User: The target is a ferroxidase from Stramenopiles: MEENQFVRLADSALEEIFDSMGDVEDAIDDADITLSQGVLKIDLAHAGSWVINRQVPNKQLWWSSPLSGPRRYEYNPKSKCWENTRDKTELKNLLKREIEEAIGATVRL

The starting antibody Fv is: VH: EVQLVESGGGLVQPGGSLRLSCAASGFTISNDGMHWVRQAPGKGLEWVASIFLFFGSTYYADSVKGRFTISADTSKNTAYLQMNSLRAEDTAVYYCARGDPDDMSLFDYWGQGTLVTVSS VL: DIQMTQSPSSLSASVGDRVTITCRASQSINTDLAWYQQKPGKAPKLLIYSASTLHSGVPSRFSGSRSGTDFTLTISSLQPEDFATYYCQQYYRVPWTFGQGTKVEIK

Where does it sit?

Model: Its heavy chain covers target strands around Trp62 and Pro70. Its light chain meets target Arg71, the loops carrying Leu67 and Arg86, and the helical residues Arg97 and Glu101. Numbering is sequential along each chain. All structures and binding effects here are computed predictions, with nothing measured experimentally.

User: What do heavy-chain D103N and M104E do?

Model: They are predicted to boost binding, so this becomes the parent, the design the next step builds on. Heavy-chain Asn103 still rests against target Arg86 but gives up the salt bridge. Heavy-chain Glu104 keeps methionine's contact with target Pro70 and pairs with target Arg72, which may outweigh that loss.

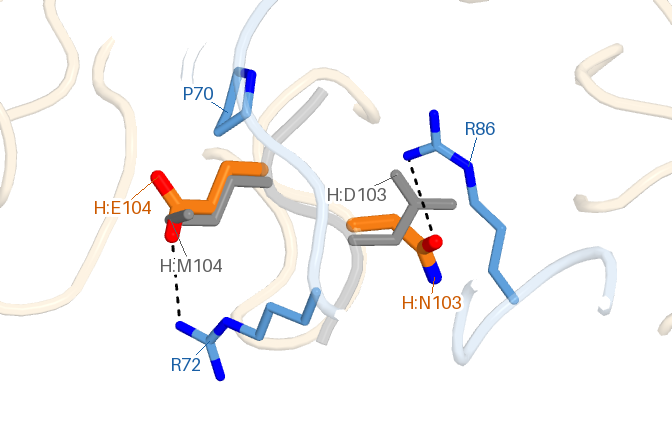
Heavy-chain M104E and D103N near target Pro70, Arg72 and Arg86, with old side chains gray, new ones orange and target residues blue. Dashes in these pictures mark polar contacts in a single prediction; some don't hold up in repeat predictions, and the text doesn't count them.

User: And heavy-chain Y59G with light-chain Y91H?

Model: This step is predicted to diminish binding sharply, and the parent stays. Glycine removes heavy-chain Tyr59's hydrogen bond to the target Ser65 backbone and its packing against target Pro66. Light-chain His91 only grazes target Arg71. The missing tyrosine ring is a plausible cause, though neither substitution is isolated.

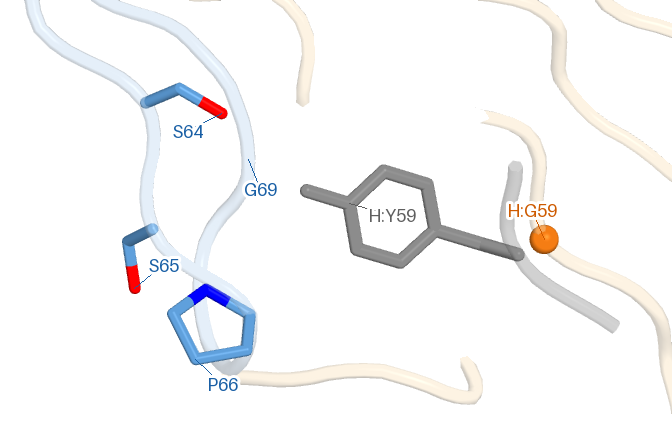
Heavy-chain Y59G beside target Ser64, Ser65, Pro66 and Gly69.

User: How about heavy-chain F52W and light-chain R93P?

Model: Predicted binding is greatly diminished. In the parent, heavy-chain Phe52 lies against target Pro70, while light-chain Arg93 touches target Leu67 and pairs with target Glu101. The variant cannot be placed reliably, so its contacts are unknown. Extra bulk or a proline-constrained loop might disturb the fit.

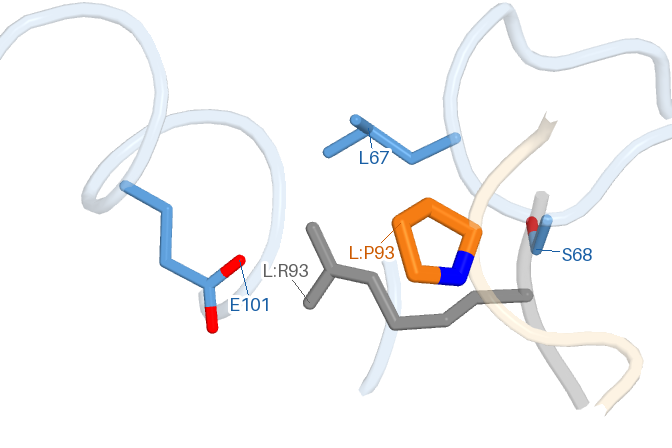
Light-chain R93P with target Leu67, Ser68 and Glu101.

User: What about heavy-chain F55Y, Y59F and D102S, plus light-chain D32M?

Model: Together they are predicted to diminish binding steeply. Heavy-chain Tyr55 gains a hydrogen bond to the target Trp63 backbone but leaves target Val51, and heavy-chain Ser102 bonds to target Arg72 and Thr85. However, heavy-chain Phe59 lacks the hydroxyl for target Ser65, and light-chain Met32 cannot form a salt bridge with target Arg71. The new bonds apparently fail to compensate.

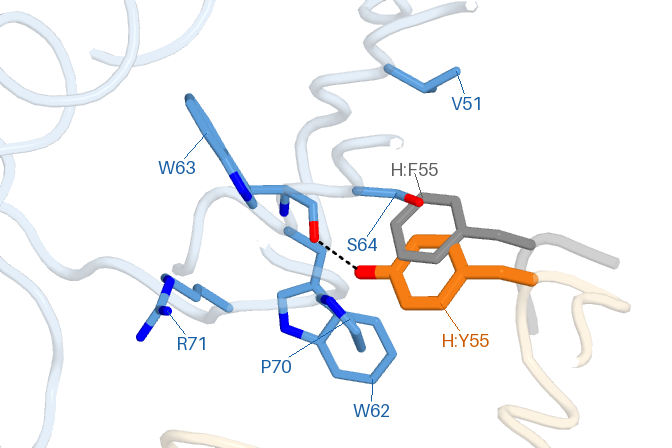
Heavy-chain F55Y among target Val51, Trp62, Trp63, Ser64 and Pro70.

User: What follows from heavy-chain I29V and light-chain Y91E?

Model: The pair is predicted to boost binding and is carried forward. Light-chain Tyr91 has no stable target contact in the parent, whereas glutamate forms a salt bridge with target Arg86. Heavy-chain position 29 stays off the interface. The new charge pair is the likelier contributor, even as heavy-chain Glu104 loses its bridge to target Arg72.

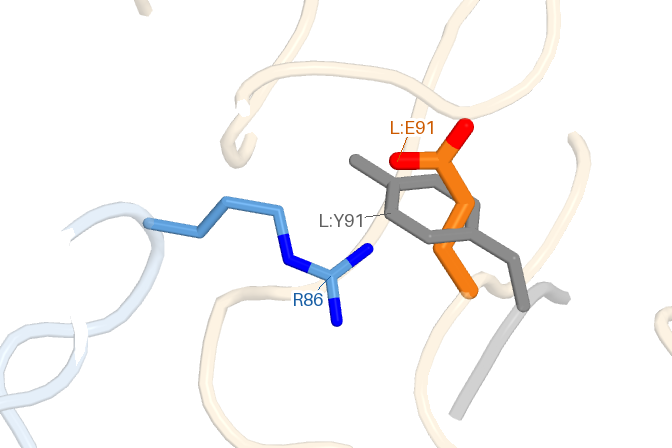
Light-chain Y91E beside target Arg86.

User: And heavy-chain L106P with light-chain T31S, D32E and V94L?

Model: These are predicted to diminish binding strongly. Light-chain Glu32 bridges to both target Arg71 and Arg86, but light-chain Leu94 keeps only the backbone bond to target Leu67, losing valine's packing. The other two substitutions remove faint contacts around target Arg86. Lost packing or a proline-altered loop may outweigh the added salt bridge.

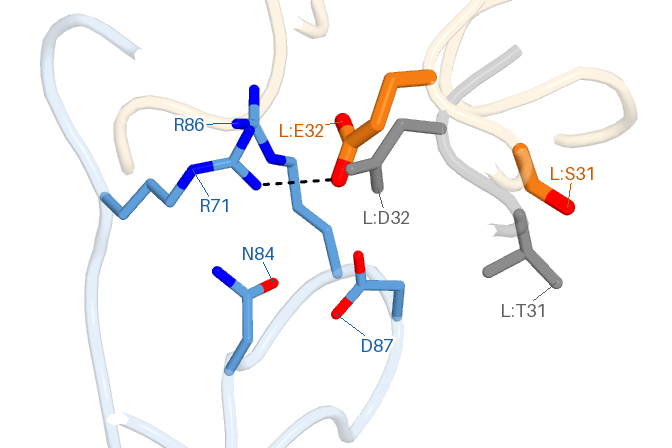
Light-chain D32E and T31S near target Arg71, Arg86 and Asp87.

User: How do heavy-chain S57A and light-chain W96Y fare?

Model: They are predicted to diminish binding. Both positions only skim the target before and after, the first at Ser64 and the second around Gly69. Elsewhere, some heavy-chain contacts return while some light-chain packing disappears, so the contacts offer no clear explanation.

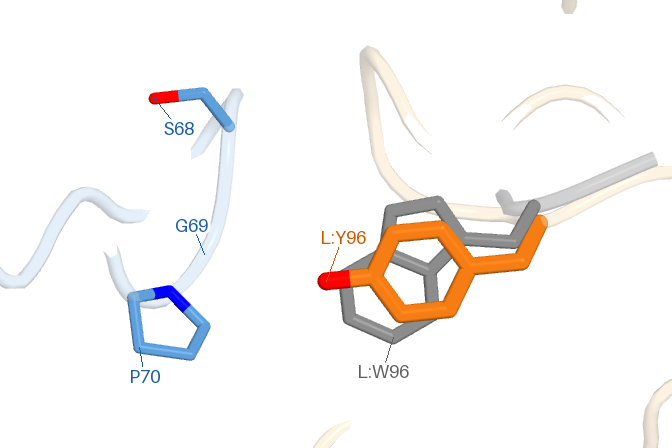
Light-chain W96Y beside target Ser68, Gly69 and Pro70.

User: What happens with heavy-chain F54L and light-chain Y92F?

Model: Modelled binding is much diminished. Heavy-chain Phe54 spans target Gln55 and Trp62, while leucine reaches only the tryptophan. At light-chain position 92, a backbone hydrogen bond with target Arg71 disappears, leaving glancing contacts. Either loss could matter.

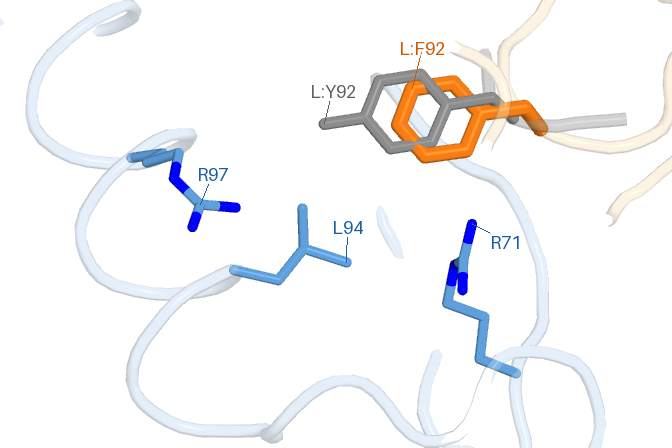
Light-chain Y92F with target Arg71, Leu94 and Arg97.

User: And heavy-chain F52W with P101A in the same chain?

Model: This step is predicted to diminish binding severely, though the contacts do not show why. Heavy-chain Trp52 still meets target Pro70, and heavy-chain Ala101 retains the backbone bond to target Arg72. Perhaps proline's rigidity matters, or the larger ring fits less comfortably.

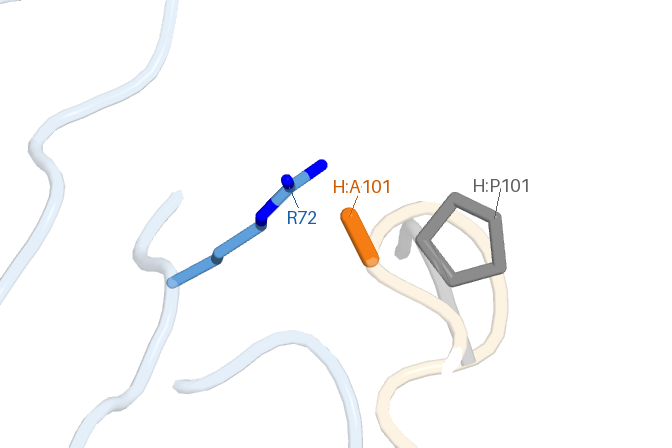
Heavy-chain P101A beside target Arg72.

User: What of heavy-chain Y59N and light-chain N30H?

Model: They are predicted to diminish binding greatly. No trustworthy pose emerges, so only the parent's contacts can be read. There, heavy-chain Tyr59 engages target Ser65, Pro66 and Gly69, and light-chain Asn30 hydrogen-bonds to target Asp87. Asparagine may be too short to stand in for the tyrosine.

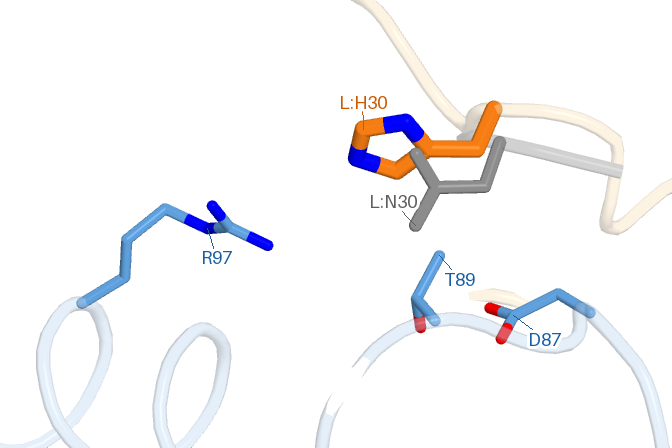
Light-chain N30H, laid onto the parent's pose, near target Asp87, Thr89 and Arg97.

User: How about heavy-chain S57A, N103D, S105I and F107M?

Model: This set is predicted to boost binding and becomes the parent. Heavy-chain Asp103 restores the salt bridge to target Arg86, and heavy-chain Ile105 packs against target Pro70, where serine made no lasting contact. Heavy-chain Ala57 stays marginal and Met107 stays off the target. Charge pairing and nonpolar packing probably contribute, but their shares cannot be separated.

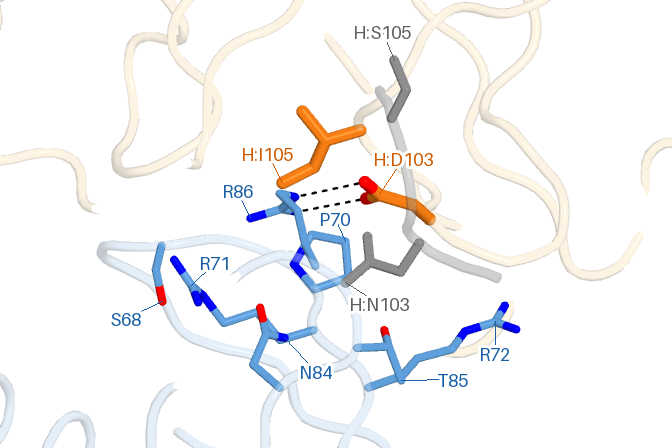
Heavy-chain N103D and S105I around target Pro70, Arg72 and Arg86.

User: What do heavy-chain F54P and light-chain Y92N do?

Model: Expected binding diminishes sharply. Heavy-chain Pro54 keeps target Trp62 but loses Asn53 and Gln55, and neighbouring heavy-chain Phe55 sheds much of its packing, suggesting a distorted loop. Light-chain Asn92 also lacks tyrosine's hydrogen bond to target Arg97.

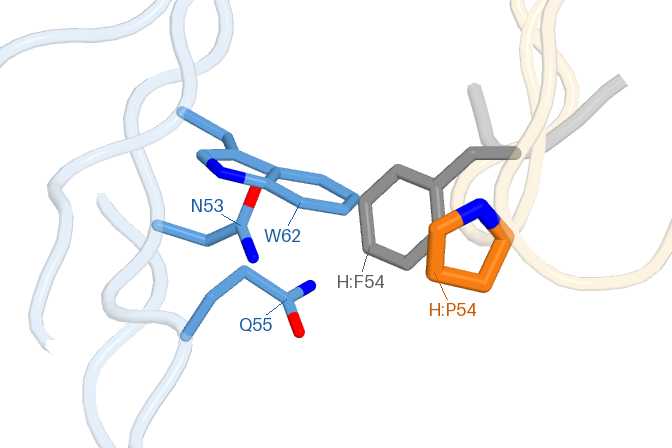
Heavy-chain F54P with target Asn53, Gln55 and Trp62.

User: And heavy-chain D102W with light-chain D32Y?

Model: The pair is predicted to diminish binding by a wide margin. Heavy-chain Trp102, like the aspartate, hardly engages the target. Light-chain Tyr32 packs well and bonds to target Asn84, but forfeits salt bridges to target Arg71 and Arg86. This basic patch seems to prefer charge over bulk.

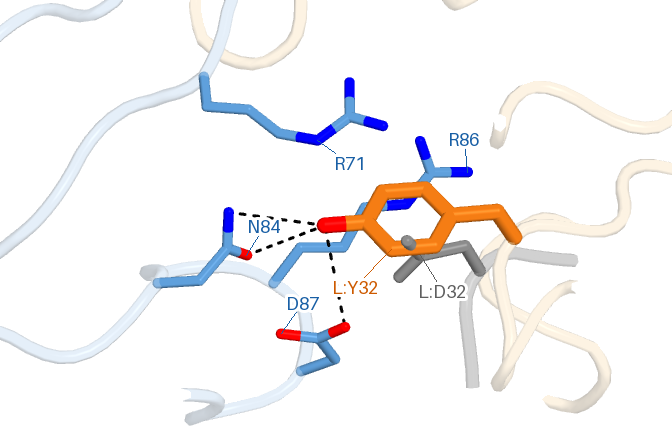
Light-chain D32Y among target Arg71, Asn84, Arg86 and Asp87.

User: What about heavy-chain I105A and light-chain N30S?

Model: They are predicted to diminish binding. Heavy-chain Ala105 loses isoleucine's packing against target Pro70, and light-chain Ser30 touches target Asp87 without asparagine's hydrogen bond. Both replacements may simply be too short.

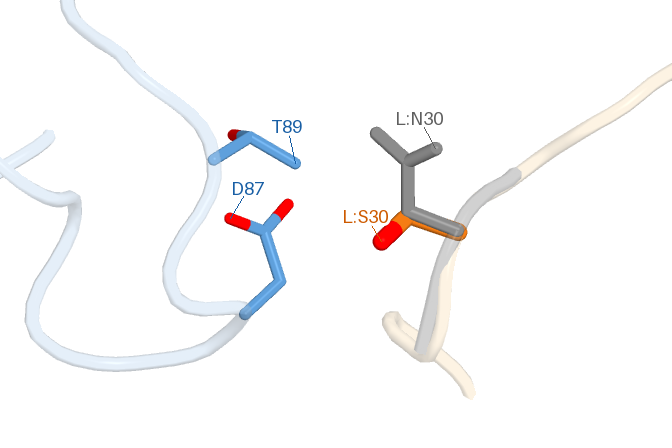
Light-chain N30S beside target Asp87 and Thr89.

User: How does heavy-chain F54L do alongside light-chain D32T?

Model: Predicted binding is diminished. Heavy-chain Leu54 holds target Trp62 but not Asn53 or Gln55, and neutral light-chain Thr32 loses the bridges to target Arg71 and Arg86. That fits a preference for a broad ring at the first position and an acid at the second.

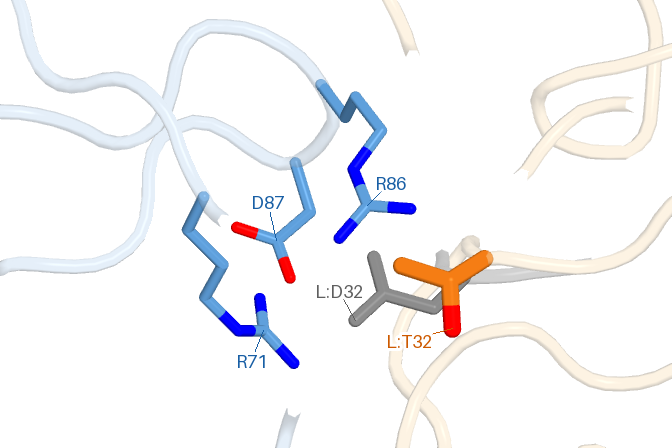
Light-chain D32T near target Arg71, Arg86 and Asp87.

User: And heavy-chain F54A with light-chain E91Y?

Model: This step is predicted to diminish binding. Heavy-chain Ala54 no longer reaches target Asn53 or Gln55. Returning light-chain position 91 to tyrosine removes its salt bridge, hydrogen bond and packing with target Arg86. Both patches lose contacts, so neither alone can be blamed.

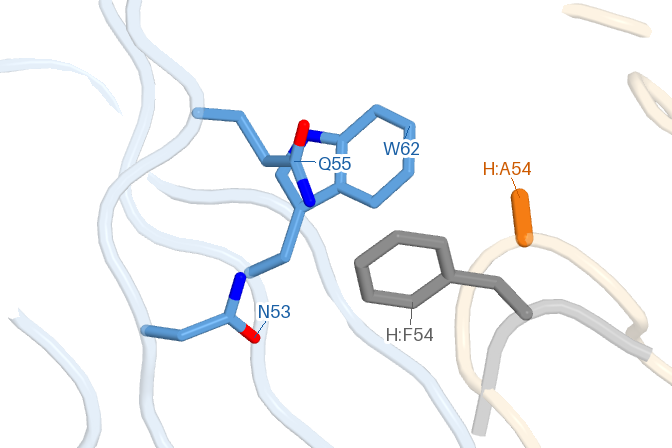
Heavy-chain F54A with target Asn53, Gln55 and Trp62.

User: What comes of heavy-chain A57T, D103I and I105T, plus light-chain E91Y?

Model: Together they are predicted to diminish binding. Heavy-chain Thr57 still brushes target Ser64, and heavy-chain Thr105 still meets target Pro70. The clearer change is at target Arg86, which loses salt bridges from heavy-chain position 103 and light-chain position 91. Isoleucine's packing there is apparently no substitute.

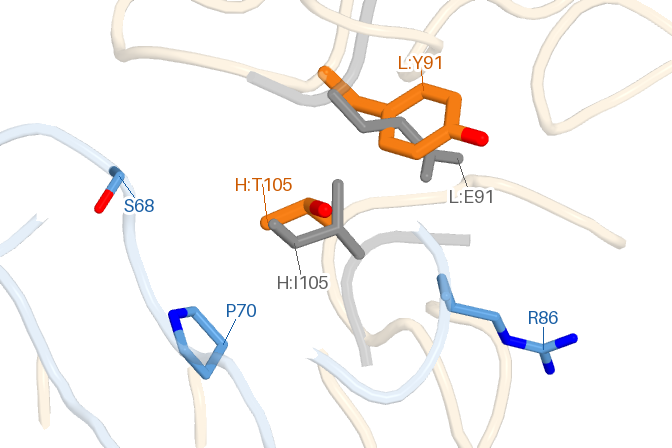
Heavy-chain I105T and light-chain E91Y near target Ser68, Pro70 and Arg86.

User: How about light-chain Y92W and R93Y?

Model: Predicted binding is essentially unchanged, and the parent stays. The hydrogen bond to target Arg97 and salt bridge to target Glu101 go. Instead, light-chain Trp92 packs against target Arg71, Thr89 and Leu94, and light-chain Tyr93 against target Leu67, Ser68 and Glu98. Aromatic packing seems to balance the lost polar contacts.

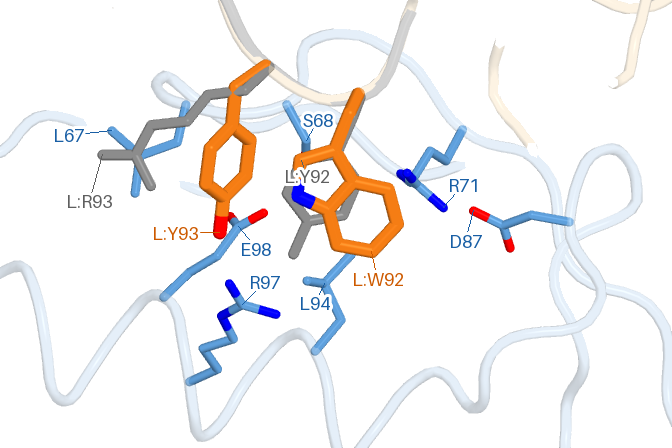
Light-chain Y92W and R93Y among target Leu67, Arg71, Leu94, Arg97 and Glu98.

User: Which design comes out best overall?

Model: The current parent, with a confidently modelled interface and predicted binding far better than the start. It carries heavy-chain I29V, S57A, M104E, S105I and F107M, plus light-chain Y91E; heavy-chain position 103 is back to aspartate.

Its sequence is: VH: EVQLVESGGGLVQPGGSLRLSCAASGFTVSNDGMHWVRQAPGKGLEWVASIFLFFGATYYADSVKGRFTISADTSKNTAYLQMNSLRAEDTAVYYCARGDPDDEILMDYWGQGTLVTVSS VL: DIQMTQSPSSLSASVGDRVTITCRASQSINTDLAWYQQKPGKAPKLLIYSASTLHSGVPSRFSGSRSGTDFTLTISSLQPEDFATYYCQQEYRVPWTFGQGTKVEIK

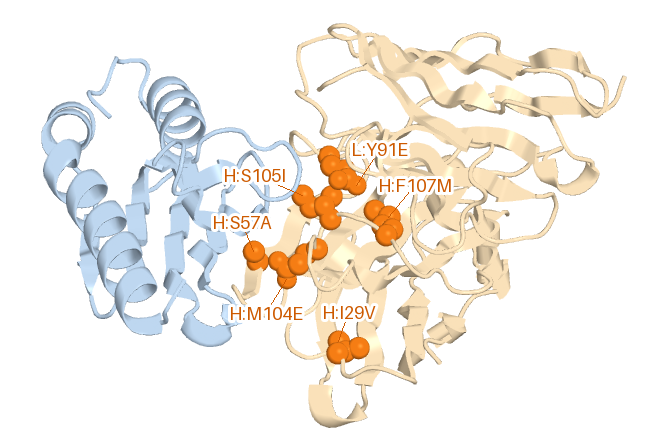
The final complex, target pale blue and binder pale orange, with side chains that differ from the start as orange spheres.

User: So what does this target want from a binder?

Model: Since substitutions come in groups, the preferences are inferred. The predictions favor acids around target Arg86 and Arg71: light-chain Asp32 and Glu91, and heavy-chain Asp103. They favor aromatic rings at heavy-chain Phe54 and Phe55 over the strands around target Trp62, and nonpolar packing against target Pro70 from heavy-chain Phe52 and Ile105.

They also favor keeping the hydrogen bonds from heavy-chain Tyr59 to target Ser65 and light-chain Asn30 to target Asp87, along with the backbone bonds from heavy-chain Pro101 to target Arg72 and light-chain Val94 to target Leu67. Light-chain positions 92 and 93 accept either their original polar contacts or a pair of large aromatics.

The predictions argue against shrinking heavy-chain Phe54 or Tyr59, neutralizing the light-chain acids, enlarging heavy-chain Phe52 or adding prolines to the binding loops. An extra contact is not enough by itself, as several variants gain one while predicted binding falls.